Target, a bacterial HicB family antitoxin from a type II toxin-antitoxin system: MRNHDGSEGAKYTAVFERDESGAWNVHVPEVPGCRTYGRNLAQARRRLREALSLFIDDAEGVEVREDVRLPREARRAVRRSAEARRKADRSGEDARAATMNAVRELVEFGLGVRDAGELLGLSFQRVSQLAGTK

Starting nanobody, numbered sequentially rather than by an antibody scheme: QVQLVESGGGLVQAGASLRLSCAASGSTASSDDGKMGWYRQAPGKQRELVAAIFLDNDETNYADSVKGRFTISRDRAKNMVYLQMNSLKPEDTAVYYCNFVIPGRGGIRESWGQGTQVTVSS

Folding the sequences together gives this model.
């Protein structure tokens, strides 16, 4: 679920497995007897933290890595989606920065917001908004 | 801590209906959390899910083989869970078990009834 930076060095692992009823069963292999279930992942995760509190003192603060058991193809698809979203987010940030710079340069050149909009593929209202940002 | 007693099984002809009941009793029988369900086991086969209901929101799930024919429901006030079985087929012949799973801080608690026989003749 999380990248390795968020879970590197975690002392505990929560293993989630879906059963026939559609419930998510979860247990912590490092803590025998610590197990529960939830109707969905969020509920199972919350209940696992509650169950863990019977075994360790700082259950709410301890780092727990999540191992959500999925078929191989589903796991690959989730990973591919996350990668694509990160790439799109980086590209979007770069595009916004480049567009703001272009608006600044075109305004310094003396173009009106309508001409700048034609060049950038933006509405003149959007160009005006960006020219006034910060 | 939860005791389950099934009733309503019997011998019926194909196409008939039956209603199974499961009475839950004990210290946590009235929990607003957990799941209840019906499982069945035919001779020589593994026990399989028939229907389940989640007690926190009444969401239900069914095995594909019974969708549209069987309905799980409950009476919260009486701590009862029902399985309405319509359009019964010989393939539905099995011992039907009620199951109750309650999450808790000390782990899950799972209870099973003794089972009730359903036999569907052609």
């Amino acid at each position: 679920m999380r990248n390795h930076d968020g879970s590197e060095g975690a002392k505990y692992t929560a293993v989630f497995e879906r059963d026939e009823s559609g419930a998510w069963n979860v247990h912590v292999p490092e803590v025998p007897g610590c197990r529960t279930y939830g109707r969905n992942l969020a509920q199972a995760r919350r209940r696992l933290r509650e169950a863990l509190s019977l075994f360790i003192d700082d259950a709410e603060g301890v780092e727990v890595r999540e191992d959500v058991r999925l078929p191989r193809e589903a796991r690959r698809a989730v990973r591919r989606s996350a990668e694509a979203r990160r790439k799109a987010d980086r590209s979007g940030e770069d595009a916004r920065a480049a567009t703001m710079n272009a608006v600044r340069e075109l305004v310094e050149f003396g173009l009106g917001v309508r001409d700048a909009g034609e060049l950038l593929g933006l509405s003149f209202q959007r160009v005006s908004q960006l020219a006034g940002t910060k | 801590q939860v005791q389950l007693v099934e009733s309503g099984g019997g011998l019926v002809q194909a196409g008939a209906s039956l209603r199974l009941s499961c009475a839950a009793s004990g210290s946590t029988a009235s929990s607003d959390d957990g799941k209840m369900g019906w499982y069945r086991q035919a001779p020589g086969k593994q026990r399989e899910l028939v229907a389940a209901i989640f007690l926190d929101n009444d969401e239900t799930n069914y095995a594909d083989s019974v969708k549209g024919r069987f309905t799980i429901s409950r009476d919260r006030a009486k701590n009862m869970v029902y399985l309405q079985m319509n359009s019964l087929k010989p393939e539905d012949t099995a011992v039907y078990y009620c199951n109750f799973v309650i999450p808790g801080r000390g782990g899950i608690r799972e209870s099973w009834g003794q089972g009730t026989q359903v036999t569907v003749s052609s």

The site centres on the target strand carrying Arg35 and Tyr37, between the Asp19 to Ala23 turn and a helix bearing Arg47, Leu54 and Phe55. The binder's CDR1 and CDR3 meet the strand and helix, while CDR2 covers the turn and target Arg39. All structures and binding changes here are computed predictions, with no measurement behind them.

The first design, F54G/R105H, is predicted to impair binding severely. Binder Phe54 lies against target Ala23, Tyr37 and Arg39, while binder Arg105 hydrogen-bonds to target Ser53 and rests on Leu54. Removing the phenyl ring plausibly leaves a gap, but the variant cannot be placed reliably.

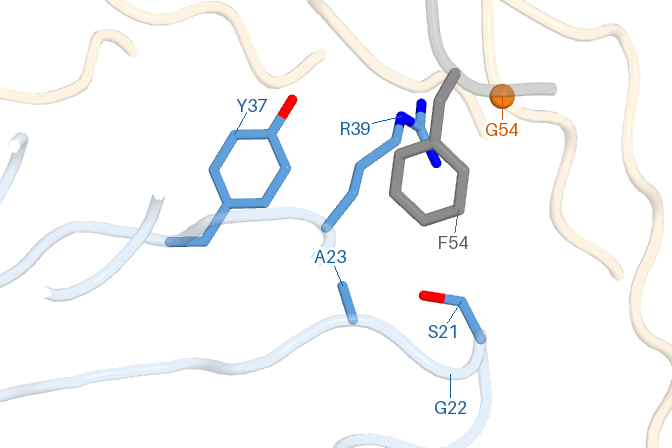
F54G beside target Ala23, Tyr37 and Arg39, with the old side chain gray, the new one orange and target residues blue. Each close-up shows one of several predicted models, with close polar atoms joined by dashes; only those that persist from model to model count as bonds in the text.

With G34R/R105Y, predicted affinity falls. Binder Gly34 makes a backbone hydrogen bond to target Tyr37, and arginine may crowd that close approach. Tyrosine may also suit the target helix less well than the flexible Arg105, though no dependable model is available to show either effect.

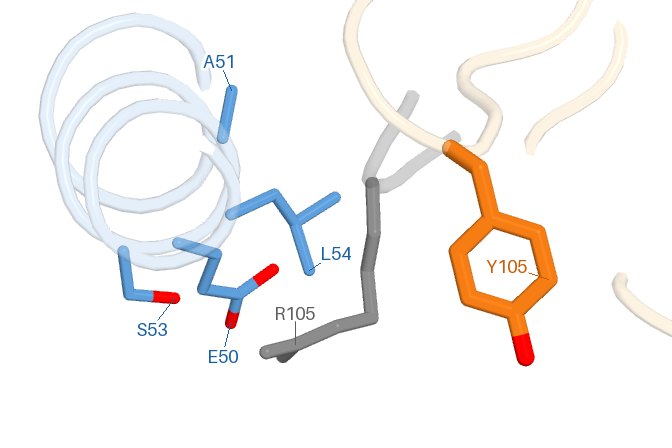
R105Y near target Ser53 and Leu54.

D56W/G107D sharply lowers predicted affinity. Binder Asp56 forms a salt bridge with target Arg39 and a hydrogen bond to Gln43, whereas binder Gly107 only grazes target Arg35. Tryptophan cannot supply the charge pair, a likely cost, although the new binding geometry is uncertain.

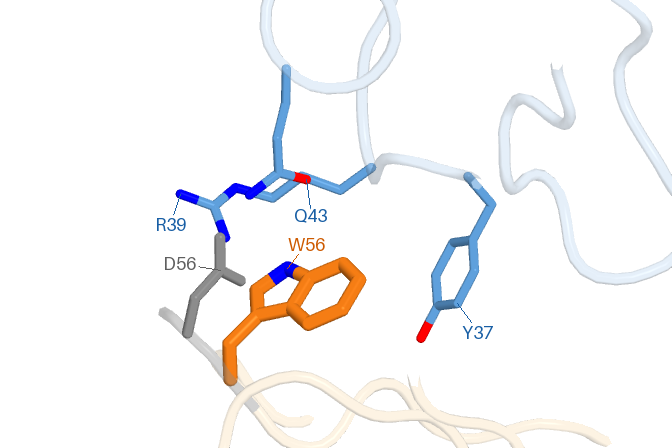
D56W beside target Arg39 and Gln43.

I102V/G107T is predicted to improve binding and becomes the parent sequence. Binder Thr107 hydrogen-bonds to the backbone of target Gly33 and pairs main chain to main chain with target Arg35. Binder Gly106 joins that pairing, and binder Asp33 gains a backbone hydrogen bond to target Tyr37, although binder Pro103 leaves target Arg47. Position 102 has no lasting contact before or after, so better pairing along the strand is the likelier explanation.

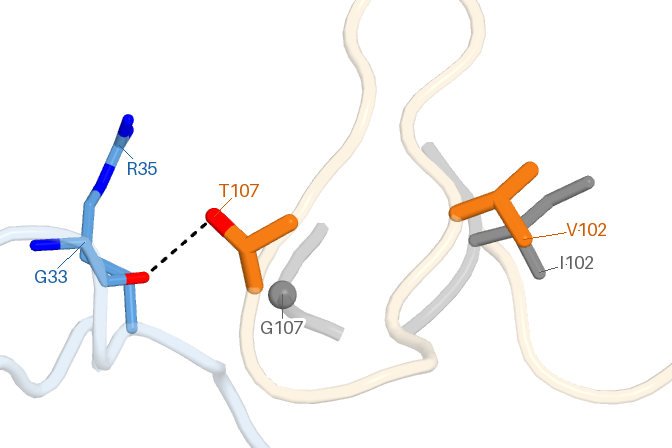
I102V/G107T with target Gly33 and Arg35.

Predicted affinity falls with E59R/T107R. Binder Arg59 puts a positive charge near target Arg39, which glutamate only brushed. Arg107 gives up the threonine's hydrogen bonds for glancing contacts with target Gly33, Arg35 and Phe55. Both repulsion and looser strand pairing could contribute.

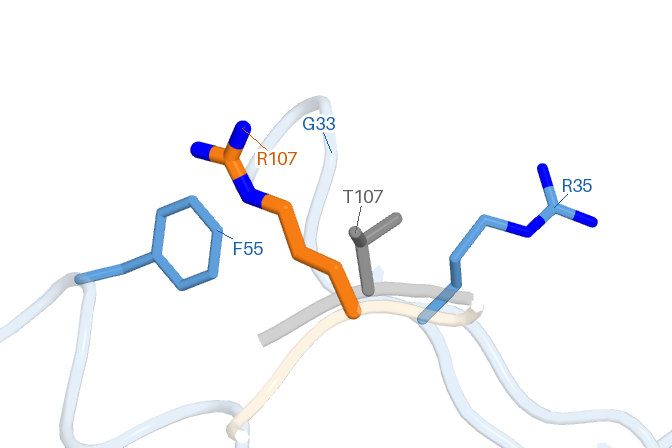
T107R near target Gly33, Arg35 and Phe55.

G34W/F54H brings a large drop in predicted affinity. Tryptophan adds bulk where CDR1 approaches target Tyr37, and histidine offers target Ala23 and Arg39 a smaller, more polar ring than binder Phe54. Either could disturb the fit, but the complex is too uncertain to tell.

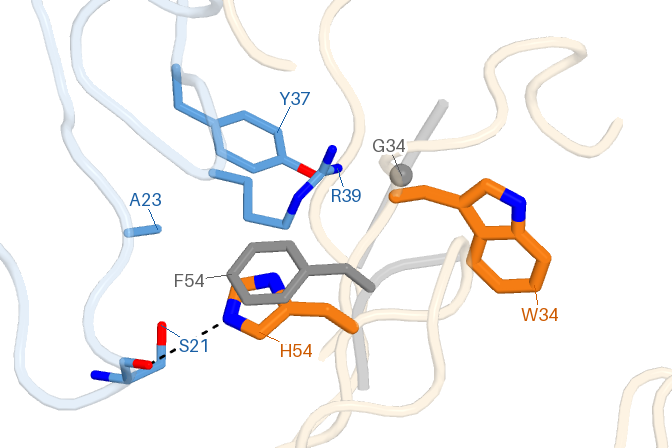
G34W/F54H with target Ala23, Tyr37 and Arg39.

P103L/G106L is predicted to impair binding. Binder Leu103 keeps proline's contact with target Tyr37 and adds Arg47, while binder Leu106 reaches target Leu54. However, position 106 stops pairing with target Arg35, and hydrogen bonds to target Tyr37 and Gly33 disappear elsewhere. The added nonpolar contact apparently does not repay those losses.

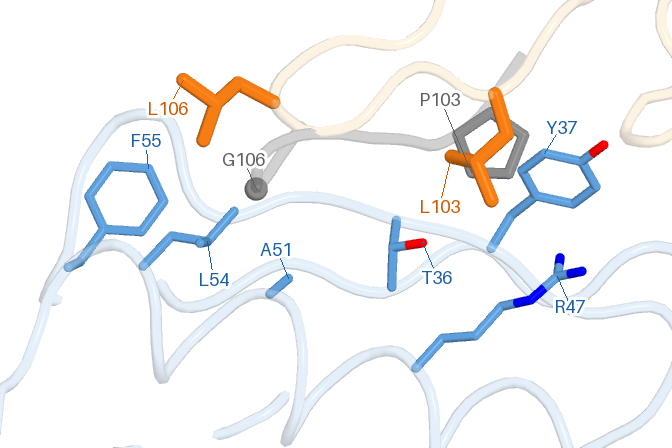
P103L/G106L among target Tyr37, Arg47 and Leu54.

Predicted affinity rises with L55F/V101R, and both swaps enter the parent sequence. Where binder Val101 simply leaned on target Tyr37, Arg101 makes a backbone hydrogen bond to it and a salt bridge with target Asp19. Binder Asp33 and Pro103 settle against target Arg47, and target Tyr37 gains binder Ile108 as a neighbour while losing binder Gly34 and Phe54. Binder position 55 makes no stable contact either way, which points to the new charge pair without isolating it.

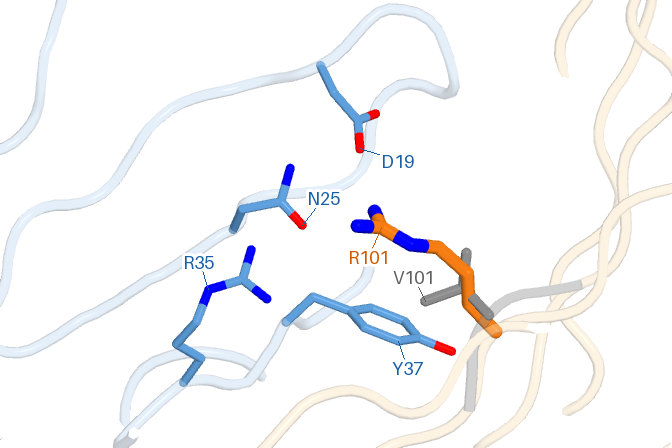
V101R with target Asp19, Asn25, Arg35 and Tyr37.

R105Q/I108K lowers predicted affinity. Binder Arg105 by now only skims target Leu54, and glutamine finds contact with target Phe55. Lys108, however, loses the isoleucine's seat on target Arg35, Thr36 and Tyr37, and binder Arg101 loses its salt bridge. A positive side chain probably fits poorly on this patch beside an arginine.

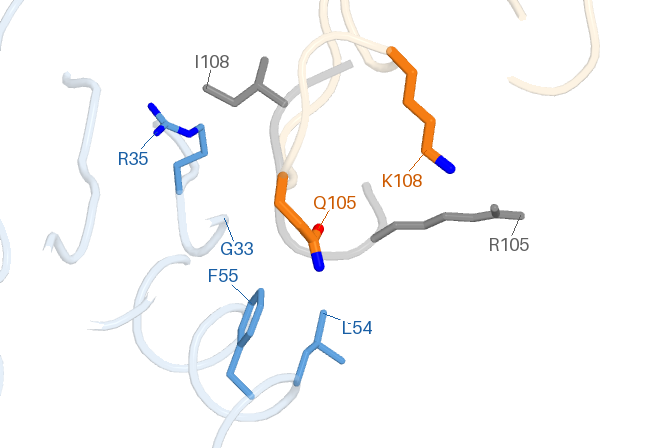
R105Q/I108K near target Arg35, Leu54 and Phe55, with the old binder overlaid on the new pose.

For K35N/F54G, predicted affinity falls steeply. Binder Lys35 hydrogen-bonds to target Ser21 and lies along Tyr37, while binder Phe54 covers target Ala23 and Arg39. The variant yields no trustworthy pose. Losing the ring may again be costly, though the shorter asparagine could share the blame.

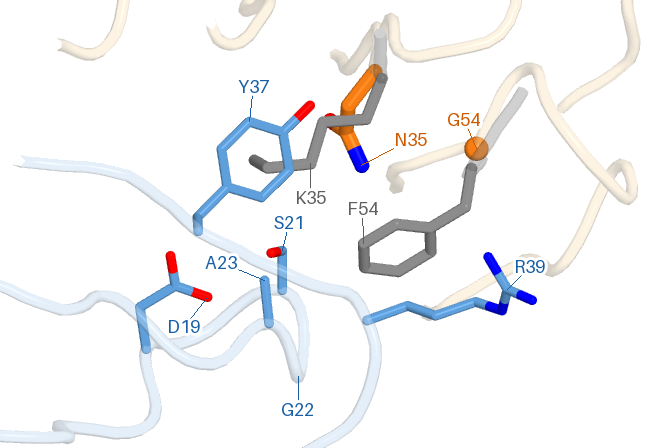
K35N/F54G with target Ser21, Ala23, Tyr37 and Arg39.

N57Y/T107I is predicted to impair binding greatly. Binder Tyr57 rests on target Arg39 as asparagine did. Ile107, branched like threonine but lacking its hydroxyl, loses the main-chain pairing with target Arg35, and binder Lys35 loses its backbone hydrogen bond to target Tyr37. A new salt bridge from binder Glu59 to target Arg39 seems insufficient to offset a looser hold on the strand.

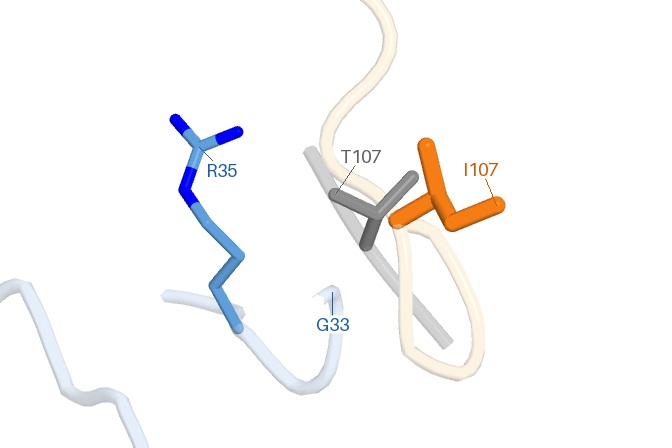
T107I beside target Gly33 and Arg35.

R101K/G106A causes a large fall in predicted affinity. Binder Lys101 retains the salt bridge with target Asp19 and the backbone hydrogen bond to Tyr37. Binder Ala106 still pairs with target Arg35 and also touches target Ala51 and Phe55. These contacts do not explain the result.

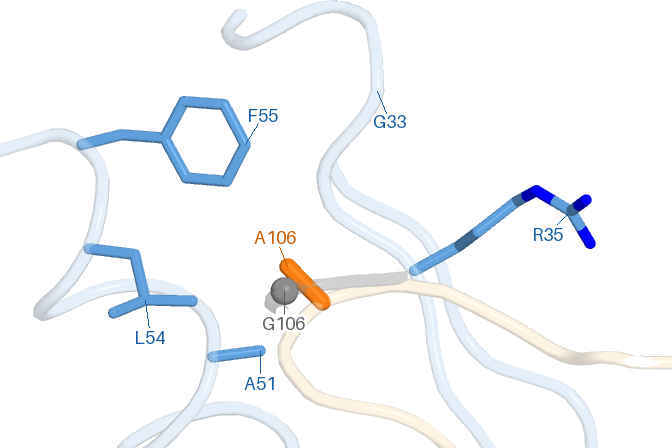
G106A near target Arg35, Ala51 and Phe55.

With K35I/G106W, binding is predicted to be much weaker. Binder Ile35 stays against target Tyr37 but loses lysine's hydrogen bonds to that residue and to target Ser21. Binder Trp106 keeps the strand pairing and spreads over target Gly33, Leu54 and Phe55. Isoleucine's branching near the backbone or the loss of glycine's flexibility may outweigh the extra contact.

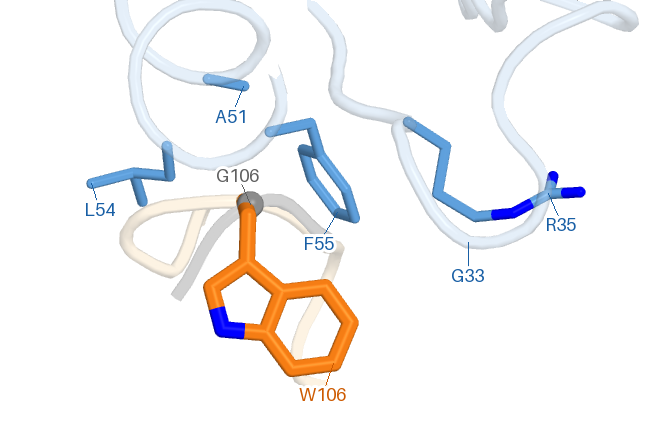
G106W among target Gly33, Arg35, Leu54 and Phe55.

K35L/G104F raises predicted affinity and becomes the parent sequence. Binder Leu35 lies on target Tyr37 and, unlike isoleucine, preserves the backbone hydrogen bond. Binder Arg101 takes over the bond to target Ser21, while binder Thr107 loses its pairing with target Arg35. Position 104 has no persistent contact as either residue. With Arg101 serving the polar turn, a nonpolar side chain may suit position 35, though Phe104 could act indirectly.

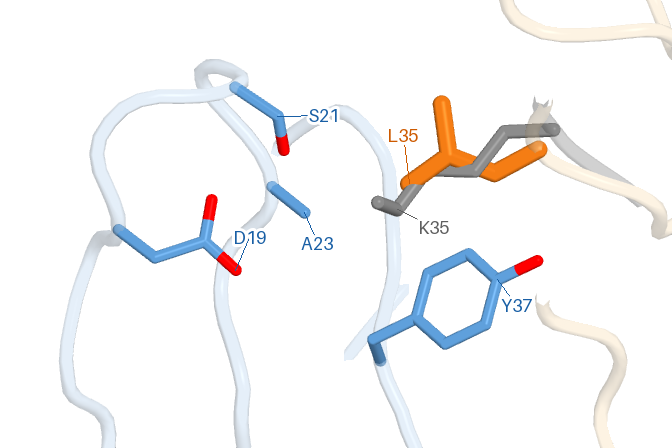
K35L with target Asp19, Ser21 and Tyr37.

N61T/T107W is predicted to impair binding. Binder Thr61 reproduces asparagine's contact with target Ser21, including the hydrogen bond to its backbone. Binder Trp107 exchanges threonine's bond to target Gly33 for main-chain pairing with Arg35. That exchange is the visible difference, suggesting that the small polar residue fits better.

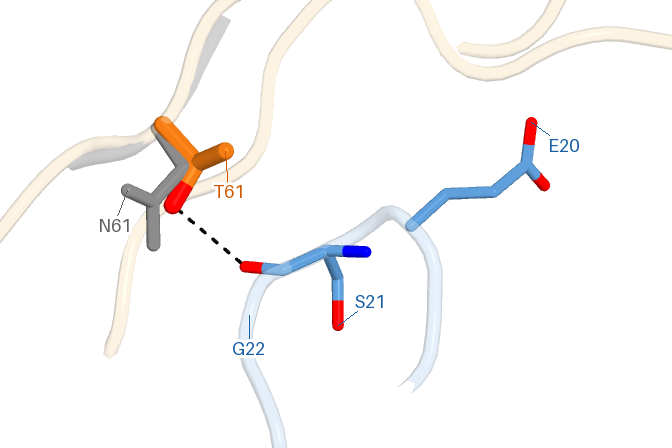
N61T beside target Glu20, Ser21 and Gly22.

The best design carries K35L/L55F/V101R/I102V/G104F/G107T. Its interface is modelled with confidence, and it is predicted to bind far better than the starting nanobody.

Final sequence: QVQLVESGGGLVQAGASLRLSCAASGSTASSDDGLMGWYRQAPGKQRELVAAIFFDNDETNYADSVKGRFTISRDRAKNMVYLQMNSLKPEDTAVYYCNFRVPFRGTIRESWGQGTQVTVSS

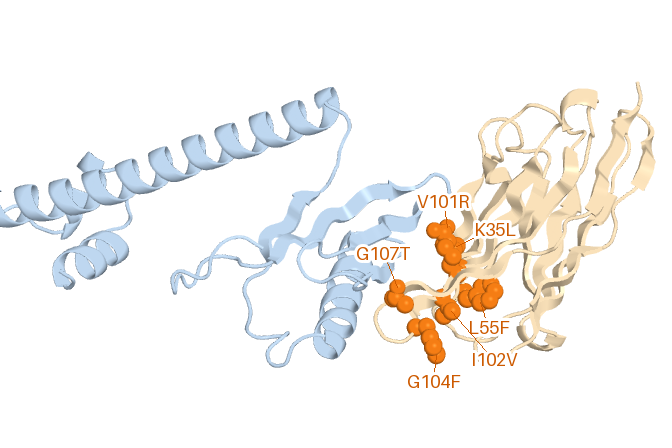
The whole final complex, with the target pale blue, the binder pale orange and side chains that differ from the start as orange spheres.

The predictions favor a binder that holds the target's Gly33 to Tyr37 stretch through backbone hydrogen bonds, with glycine at binder position 106 and threonine at 107. Nonpolar side chains at binder Leu35, Pro103 and Ile108 surround target Tyr37. Complementary charges flank this core: binder Arg101 meets target Asp19, binder Asp56 meets target Arg39, and binder Asp33 meets target Arg47. Binder Phe54 supplies a hydrophobic ring against target Ala23 and Arg39.

The predictions disfavor bulky residues at binder position 34, a smaller or more polar residue at 54, loss of the acid at 56, and positive charge at 59, 107 or 108. Every design that enlarges binder Gly106 to reach the target helix also has lower predicted affinity, despite the added contact. Because the swaps come in pairs, each of these single-position preferences remains an inference.